Substitutions on an antibody Fv against a cupin 2 conserved barrel domain protein, variant by variant

The target is the cupin 2 conserved barrel domain protein from Actinomycetota, possibly one domain of a longer protein: MANGDVVTDPAGSDVVLGDVGTQIVFENEHVRVWEVLLDPGGVQTWHLHHHPYLVIAIEEANNVMEFLDGSEPRVMHETVGRVVYREAGKPHKLTNEGETRYRSRLIELKVLG
Starting design, VH and VL, each chain numbered straight through from its own first residue: VH: QVQLQESGPGLVAPSQSLSITCTVSGFSLTGATINWVRQPPGKGLEWLGMISGSESTNYNSALKSRLSISKDNSKSQVFLKMNSLHTDDTARYYCARKKIGFLKYWGQGTTLTVSS VL: DIVLTQSPASLSASVGETVTITCRASGNIVHRLAWYQQKQGKSPQLLVYYASYLQDGVPSRFSGSGSGTQYSLKINSLQPEDFGSYYCQHSLNGIYTFGGGTKLEIK

Modelled complex:
Amino acid sequence: MANGDVVTDPAGSDVVLGDVGTQIVFENEHVRVWEVLLDPGGVQTWHLHHHPYLVIAIEEANNVMEFLDGSEPRVMHETVGRVVYREAGKPHKLTNEGETRYRSRLIELKVLG
Amino acid sequence: QVQLQESGPGLVAPSQSLSITCTVSGFSLTGATINWVRQPPGKGLEWLGMISGSESTNYNSALKSRLSISKDNSKSQVFLKMNSLHTDDTARYYCARKKIGFLKYWGQGTTLTVSS
Amino acid sequence: DIVLTQSPASLSASVGETVTITCRASGNIVHRLAWYQQKQGKSPQLLVYYASYLQDGVPSRFSGSGSGTQYSLKINSLQPEDFGSYYCQHSLNGIYTFGGGTKLEIK
Repeated sequence: MANGDVVTDPAGSDVVLGDVGTQIVFENEHVRVWEVLLDPGGVQTWHLHHHPYLVIAIEEANNVMEFLDGSEPRVMHETVGRVVYREAGKPHKLTNEGETRYRSRLIELKVLG
Repeated sequence: QVQLQESGPGLVAPSQSLSITCTVSGFSLTGATINWVRQPPGKGLEWLGMISGSESTNYNSALKSRLSISKDNSKSQVFLKMNSLHTDDTARYYCARKKIGFLKYWGQGTTLTVSS
Repeated sequence: DIVLTQSPASLSASVGETVTITCRASGNIVHRLAWYQQKQGKSPQLLVYYASYLQDGVPSRFSGSGSGTQYSLKINSLQPEDFGSYYCQHSLNGIYTFGGGTKLEIK
């Protein structure tokens, strides 16, 4: 699957796979760093990570990650400076369920995937 | 401490309008999503509508033509207005704050009786 | 609009029994389902969110499960304080619909 592909979400709607973040802020042959920026209620639409990655929260939020295969969502309490490592994986969607803006850096590890 | 308190007129005649105020404290209303829910005597919960932090609203489709939700962030107040009241609108009216997609914090509710 | 059908509408059980309440959605709600408890004369209280996450302070004898269109709330070893009404609710697409409720009464 690639960015721009049409997939069917678990509720039966066709959706277009999007970027893993809001804007690229740094890239070389080893890493690609994204800013992720979500206002309250904001959604990082369905996307697929092709590389393992780190996420570092800069502004805290209460986020929920939902999976395209319909598996159990992941409820996440993001605190400032929290670092999370994740493998390349299945398509998912991130929603800011909090009342304040969420901001993070997402670092794709291109040499590992 | 998170608190929500509903206040309203108690008794209203049919065909008149309802205005209920939800006064909140212990959190910032600016980013919060507030829902209105009612419960007729002896019956179940019925969702009425919501207002988001950005003041976007959604309403129960069966009641949409009669409902309006607004807020005043500076007063920490959310307003429910309902027109063309019927005796079927007799219920306890709640406001509730959404957290992580669902209604975590509820007011005590205020009773509205619609009677001639 | 997605409709939630709760069953049973009422249930009688004894202290110590295990009960299960079900909530069926007319379309896939993708785990966007909550369970509430309402004791007589009180406001509803959130028990479970996102189908299976237990709200802080809720006893571990409560558990939620399900996916797609079928969800359930299980209460192991009923206690006297568990009698009351239970409601499911979905939150898909900014619409917050409740099921019809289940009254749980002492036998």
The structures and binding effects described here are all inferred by computation; none has been observed in an experiment.

The first variant is VH Glu55Gly/VL Leu33Phe. Glu55 sits in CDR-H2 and Leu33 in CDR-L1, and neither has a lasting contact with the target in the starting design. The pair is predicted to bind worse, so the starting design remains the working design. Gly55 and Phe33 still don't reach the target, but two VH neighbors lose their hold: Ala32 no longer rests against the target's Glu99, nor Ile100 against its Val75. The effect looks indirect, and the contacts don't say which substitution causes it.

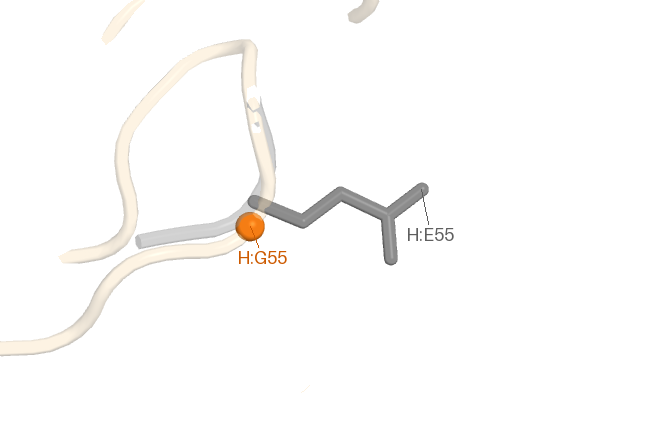
VH Glu55Gly in close-up, with the old side chain in gray and the new one in orange; target residues would be blue, but none is close enough to be drawn. Only one of the repeated predictions is pictured each time, with dashes for its possible hydrogen bonds; the description keeps to bonds found in a majority of the models.

Next comes VH Ser28Pro/Gly31Glu, both in CDR-H1. In the working design, Ser28 only grazes the target's Glu99, and Gly31 lightly touches its Pro40 and Glu99. By the model, this variant is less likely to bind, and neither substitution is kept. Pro28 loses its slight contact, Glu31 makes only faint contact with the target's Glu99 and Thr100, and VH Ala32 comes away from Glu99. A plausible reason is charge: Glu31 puts a negative side chain near a target residue that is already negative.

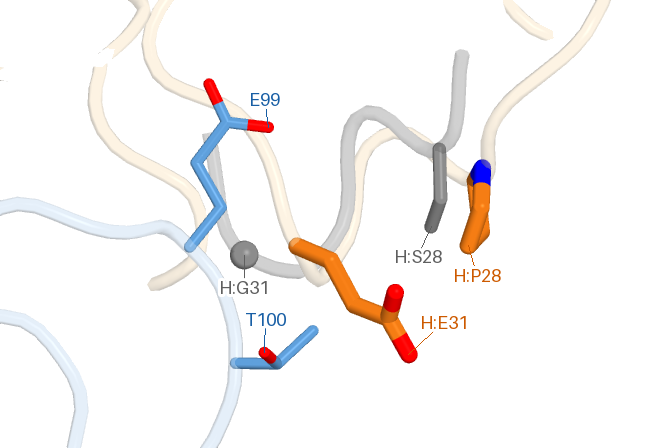
VH Gly31Glu and Ser28Pro in close-up, with the target's Glu99 and Thr100.

The next variant moves to CDR-L2 with VL Ser52Arg/Tyr53Gln. Ser52 hydrogen-bonds to the target's Glu72. Tyr53 does more: its side chain hydrogen-bonds to the backbone of the target's Pro73 and Val75, and it also lies against Val75. Predicted affinity falls, and the working design stays as it was. Arg52 manages only a loose contact with Glu72 despite its opposite charge, and Gln53 only brushes Glu72, Pro73 and Val75. VL Tyr49 also loses its contact with Val75. Glutamine has no aromatic ring to cover Val75, which may be part of the loss.

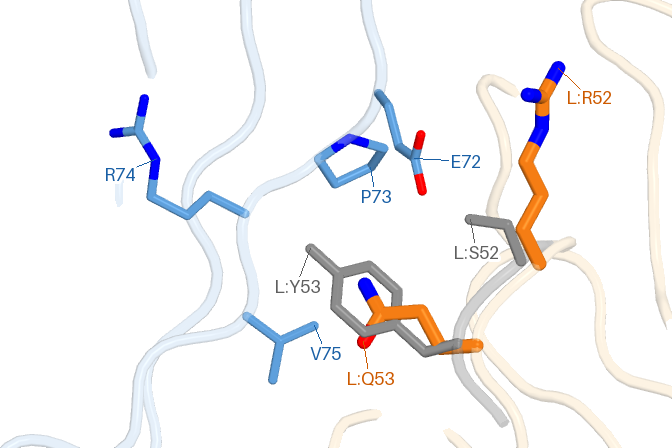
VL Tyr53Gln and Ser52Arg in close-up, with the target's Glu72, Pro73, Arg74 and Val75.

VH Ser52Thr/Leu103Pro changes one residue in CDR-H2 and one in CDR-H3. Neither Ser52 nor Leu103 has a lasting contact with the target. This variant is superior by the score, and both substitutions are carried forward into a new working design. Even so, Thr52 and Pro103 don't touch the target either, and the one listed change is a loss: VL Arg32 gives up its salt bridge with the target's Glu97 while keeping the one with Glu66. The contacts therefore don't explain the gain, and the two substitutions can't be credited separately.

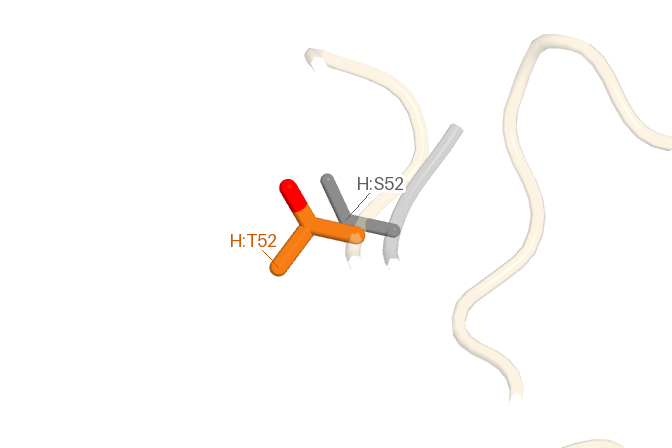
VH Ser52Thr in close-up; no target residue is close enough to be drawn.

VH Ala32Thr/Lys98Arg works on residues that do face the target. Ala32, in CDR-H1, lies against Glu99, and Lys98, in CDR-H3, forms a salt bridge with Glu97. The variant is predicted to bind worse, so Ala32 and Lys98 stay. On paper the new contacts look good: Thr32 adds a hydrogen bond to Glu99 while still resting against it, and Arg98 keeps the salt bridge with Glu97. What disappears is the contact between VH Ile100 and the target's Val75. Losing that greasy contact may cost more than the extra hydrogen bond brings.

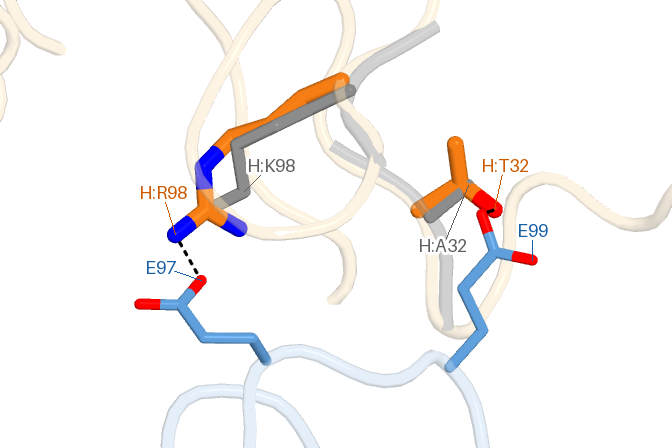
VH Lys98Arg and Ala32Thr in close-up, with the target's Glu97 and Glu99.

In the light chain, VL Val30Ala/Ser91Asn pairs a CDR-L1 residue with one in CDR-L3. Val30 sits against the target's Pro10 and Ala11, while Ser91 has no lasting contact. Predicted affinity rises, and both substitutions join the working design. Ala30 still rests against Pro10 but no longer reaches Ala11, and Asn91 makes no lasting contact of its own. A smaller side chain at position 30 may simply fit better beside Pro10, though Asn91 could be responsible for some or all of the gain.

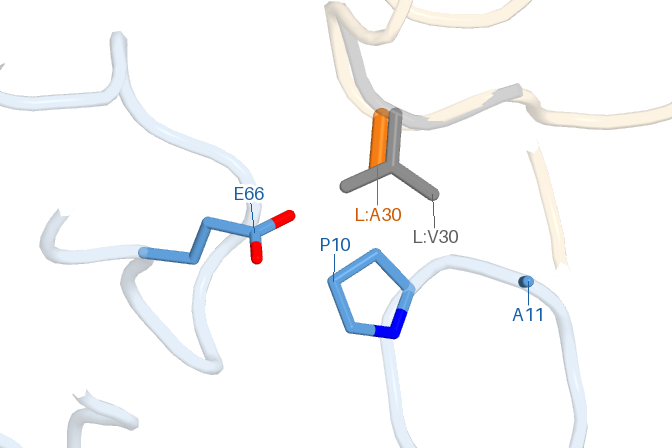
VL Val30Ala in close-up, with the target's Pro10, Ala11 and Glu66.

VH Glu55Gly returns, this time with VL Gln55Glu in CDR-L2. Neither original residue has a lasting contact with the target. The score is essentially unchanged, and the working design stays as it is. Gly55 and Glu55 remain out of reach of the target. Nearby, VH Ile100 gains a contact with the target's Glu97 while VH Ala32 loses its contact with Glu99. With both new residues away from the interface, a flat result is unsurprising.

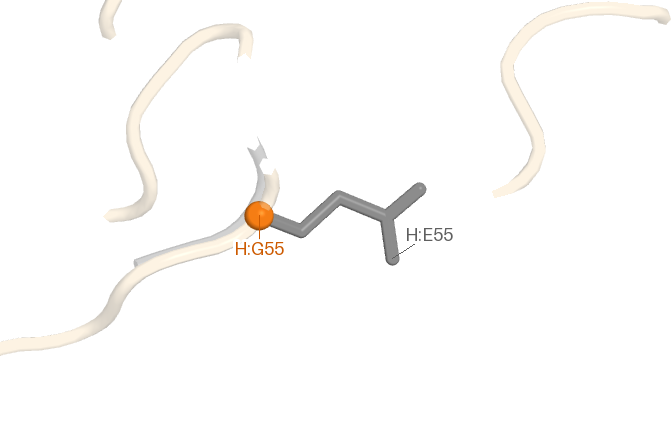
VH Glu55Gly in close-up; no target residue is close enough to be drawn.

VL Ile29Val/Gly94Asn trims a CDR-L1 side chain and adds a polar one in CDR-L3. Neither Ile29 nor Gly94 has a lasting contact with the target. The model sees no real difference in binding, so neither substitution is carried forward. Val29 and Asn94 have no lasting contact either, and the rest of the interface keeps its listed contacts. Ile to Val is a mild change in size, which fits the result.

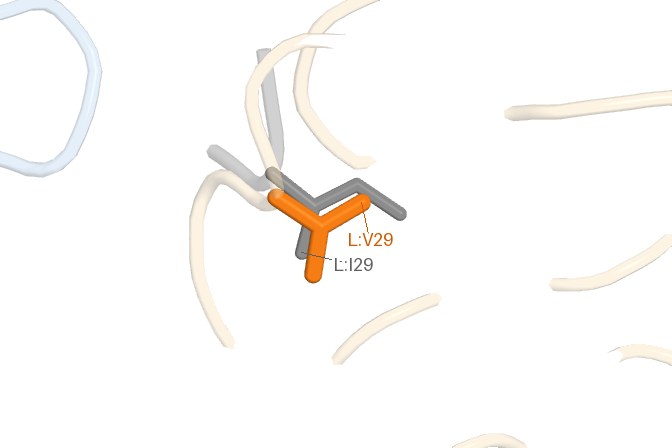
VL Ile29Val in close-up; no target residue is close enough to be drawn.

VL Ile29Val/Gln55Glu recombines two substitutions already seen, both at positions without a lasting target contact. Predicted affinity holds level, and the working design doesn't change. Val29 and Glu55 still stay clear of the target, although VH Ile100 picks up a contact with the target's Glu97. That added contact comes with no visible benefit, a reminder that counting contacts is a poor way to rank designs.

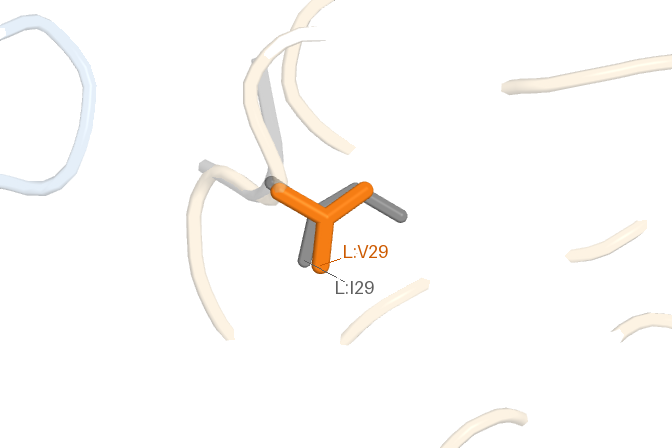
VL Ile29Val in close-up; no target residue is close enough to be drawn.

VL Leu33Phe/Gly94Asn brings back the Phe33 substitution in a new pairing. Neither Leu33 nor Gly94 has a lasting contact with the target. The variant is neither superior nor inferior by the score, and the working design is kept. Phe33 and Asn94 make no lasting contact, and nothing else in the listed interface shifts. Both positions seem to sit too far from the target for these changes to matter directly.

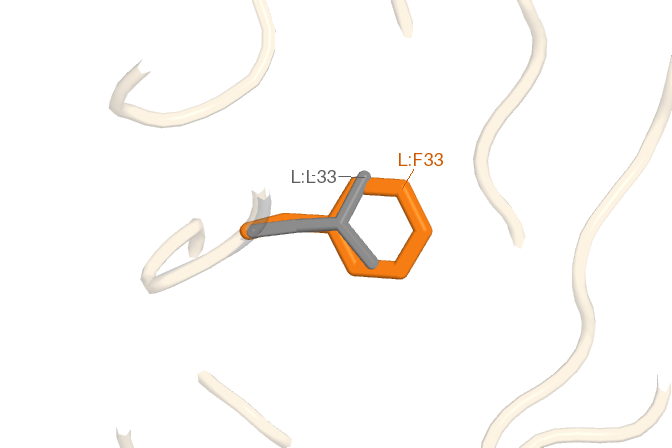
VL Leu33Phe in close-up; no target residue is close enough to be drawn.

VL Arg32Met/Tyr53Gly changes two residues that are busy at the interface. Arg32, in CDR-L1, forms a salt bridge with the target's Glu66, although it also sits near the positively charged Lys93. Tyr53 still has its hydrogen bonds to the backbone of Pro73 and Val75 and its contact with Val75. The variant is predicted to bind far worse, and both original residues stay. Met32 lies against Glu66 and Gly53 touches nothing. VL Tyr50 gains a contact with Val75, but VL Tyr49 loses its own there, VH Ala32 leaves Glu99 and VH Ile100 leaves Asn62. The likely reason is that neither new side chain can replace the polar contacts of the old one.

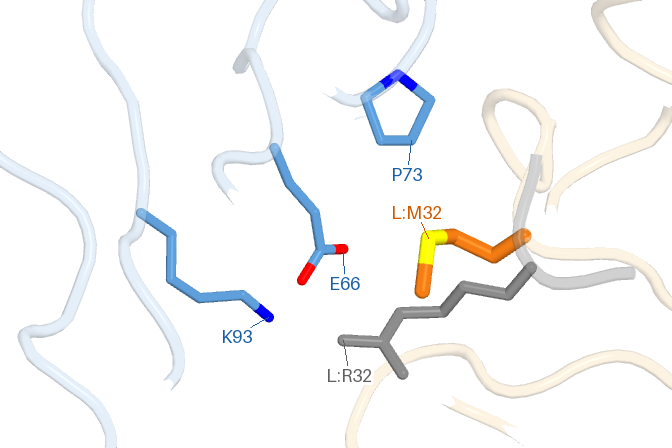
VL Arg32Met in close-up, with the target's Glu66, Pro73 and Lys93.

VH Ala32Asp/VL Tyr53Val changes one residue in each chain. Ala32 rests against the target's Glu99, and Tyr53 holds the Pro73 and Val75 stretch as before. By the model, this variant is much less likely to bind, and the working design is unchanged. Asp32 ends up near Glu99, while Val53 keeps only a light touch on Val75 and none of the hydrogen bonds. VH Arg97 gains a contact with Glu99, but VH Ile100 loses Val75. Repulsion between Asp32 and Glu99 probably contributes, although the pair doesn't show how much of the drop belongs to each substitution.

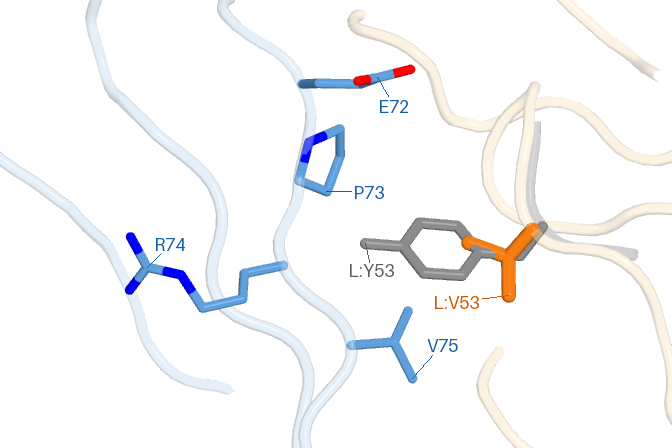
VL Tyr53Val in close-up, with the target's Glu72, Pro73, Arg74 and Val75.

VL Ser52Pro/Tyr53Trp keeps an aromatic residue at position 53. Ser52 hydrogen-bonds to the target's Glu72, and Tyr53 has its usual contacts with Pro73 and Val75. The pair is inferior by the score, so Ser52 and Tyr53 remain. Trp53 still lies against Val75 and hydrogen-bonds to the backbone of Pro73, but its hydrogen bond to the backbone of Val75 is gone. Pro52 only skims Glu72. VL His31 gains a hydrogen bond to the backbone of the target's Gly70, which doesn't rescue the variant. Proline's side chain can't form the hydrogen bond that serine gave, a likely part of the cost.

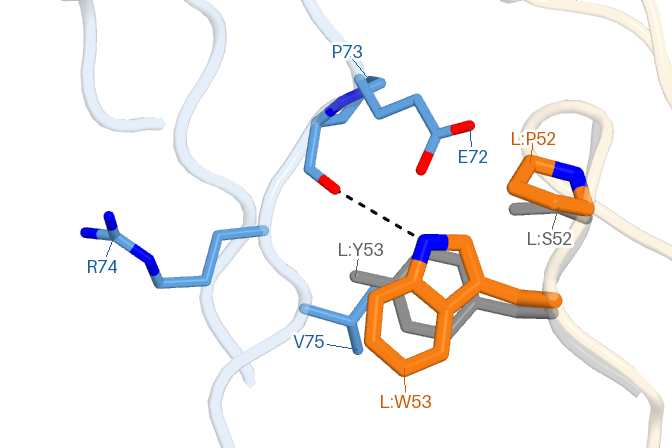
VL Tyr53Trp and Ser52Pro in close-up, with the target's Glu72, Pro73, Arg74 and Val75.

VH Gly31Ile/Ile100Val adds bulk in CDR-H1 and removes a little in CDR-H3. Gly31 lightly touches the target's Pro40, Gly98 and Glu99, and Ile100 rests against Asn62 and Val75. Predicted affinity falls sharply, and the working design stands. Ile31 now lies against Pro40 and Glu99, but VH Ala32 loses Glu99, and Val100 sits against Glu97 instead of Asn62 and Val75. The shorter valine may not fill the space that isoleucine did, though Ile31 could be just as much to blame.

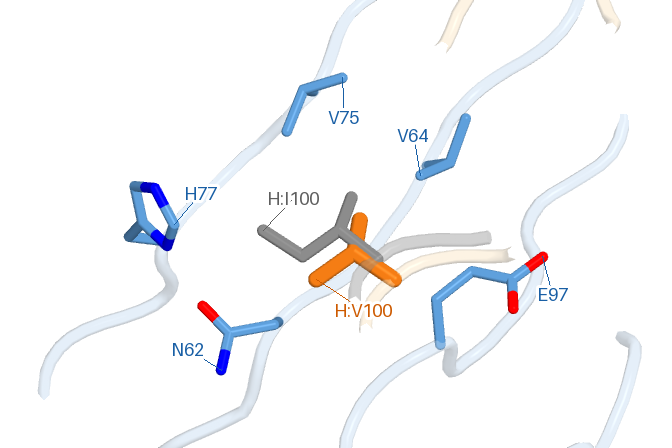
VH Ile100Val in close-up, with the target's Asn62, Val64, Val75, His77 and Glu97.

VL Ala30Tyr/His31Tyr puts two tyrosines side by side in CDR-L1. Ala30 rests against the target's Pro10, and His31 against Ser71, Glu72 and Pro73. This variant is predicted to bind far worse, and neither tyrosine is kept. Tyr30 contacts Pro10 and hydrogen-bonds to its backbone, and Tyr31 keeps all three of the contacts His31 had. The loss shows at VL Asn28, which gives up both its hydrogen bond to the backbone of Pro10 and its contact with that residue. The bulky Tyr30 may be crowding Asn28 out.

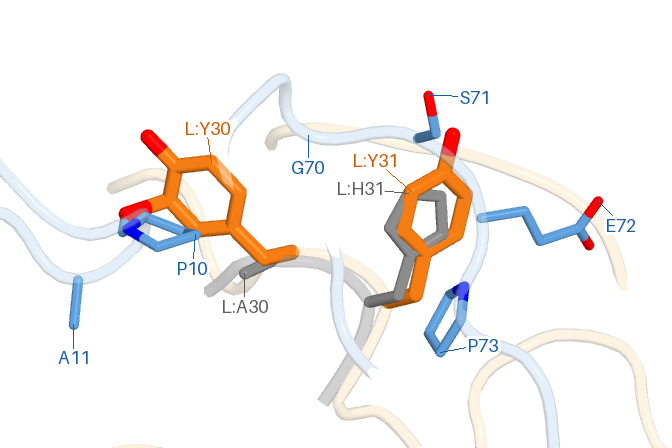
VL His31Tyr and Ala30Tyr in close-up, with the target's Pro10, Ala11, Gly70, Ser71, Glu72 and Pro73.

VH Gly31Asn/VL Ala30Leu revisits one position in each chain. Gly31 has only its light touches on Pro40, Gly98 and Glu99, and Ala30 rests against Pro10. The variant is predicted to bind worse, and the working design keeps Gly31 and Ala30. Asn31 lies against Pro40 and Glu99 and hydrogen-bonds to the backbone of Glu99. Leu30 covers both Pro10 and Ala11, and VH Ile100 gains Glu97. In exchange, VH Ala32 loses Glu99, VL Asn28 loses its contact with Pro10, and VL Leu92 loses Ala11. Larger side chains may win contacts here by pushing neighbors off theirs.

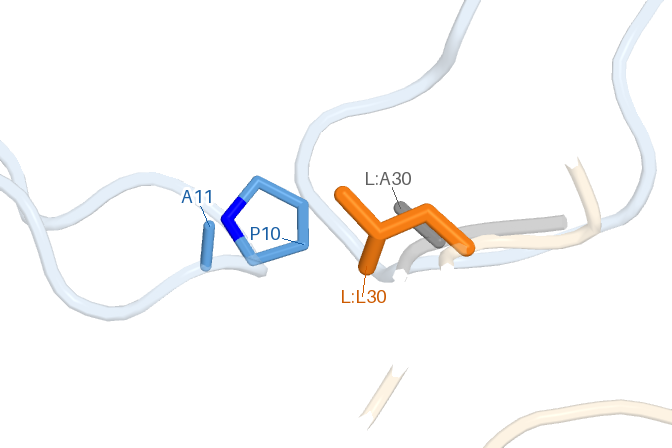
VL Ala30Leu in close-up, with the target's Pro10 and Ala11.

The best design overall is therefore the starting Fv with VH Ser52Thr/Leu103Pro and VL Val30Ala/Ser91Asn. It is predicted to bind far better than the start, and the model is confident about its interface.
Final design, VH and VL: VH: QVQLQESGPGLVAPSQSLSITCTVSGFSLTGATINWVRQPPGKGLEWLGMITGSESTNYNSALKSRLSISKDNSKSQVFLKMNSLHTDDTARYYCARKKIGFPKYWGQGTTLTVSS VL: DIVLTQSPASLSASVGETVTITCRASGNIAHRLAWYQQKQGKSPQLLVYYASYLQDGVPSRFSGSGSGTQYSLKINSLQPEDFGSYYCQHNLNGIYTFGGGTKLEIK

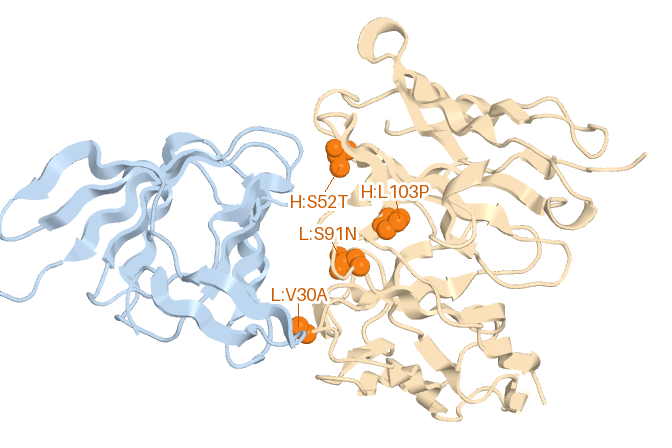
The whole final complex, with the target in pale blue, the binder in pale orange, and the side chains that differ from the start as orange spheres.

What does this target want from a binder? The predictions favor positive charge facing its acidic residues. VH Arg97 pairs with Glu99, VH Lys98 with Glu97, and VL Arg32 with Glu66. Replacing Arg32 with methionine goes with a large predicted loss, though Tyr53 changes in the same variant. Adding acid near Glu99, at VH 31 or 32, looks like something to avoid.

VL Tyr53 has the most consistent record. Gln, Gly, Val and Trp all accompany a worse prediction, always alongside a second substitution, so a tyrosine that combines an aromatic ring with hydrogen bonds to the Pro73 and Val75 backbone is the safest choice. Beside it, VL Ser52 favors a small polar side chain that can hydrogen-bond to Glu72; neither Arg nor Pro does its job.

Small residues are favored where the fit seems tight: Gly at VH 31, Ala at VH 32 and Ala at VL 30. Larger replacements at these positions often gain contacts of their own and still come with a worse prediction, though never tested alone. VH Ile100 is best left as the greasy contact for Asn62 and Val75, on the evidence of a single paired variant.

VL Asn28, Tyr49 and Tyr50 and the backbone of VH Gly101 also hold the target, but they are never substituted here, so their importance is only inferred from their contacts. Away from the interface, changes at VL 29, 55 and 94 look neutral, as do VH Glu55Gly and VL Leu33Phe in the later working design, even though those last two together did worse in the starting one. The substitutions that did help came in pairs and mostly without new contacts, so testing each one alone would be the most useful next step.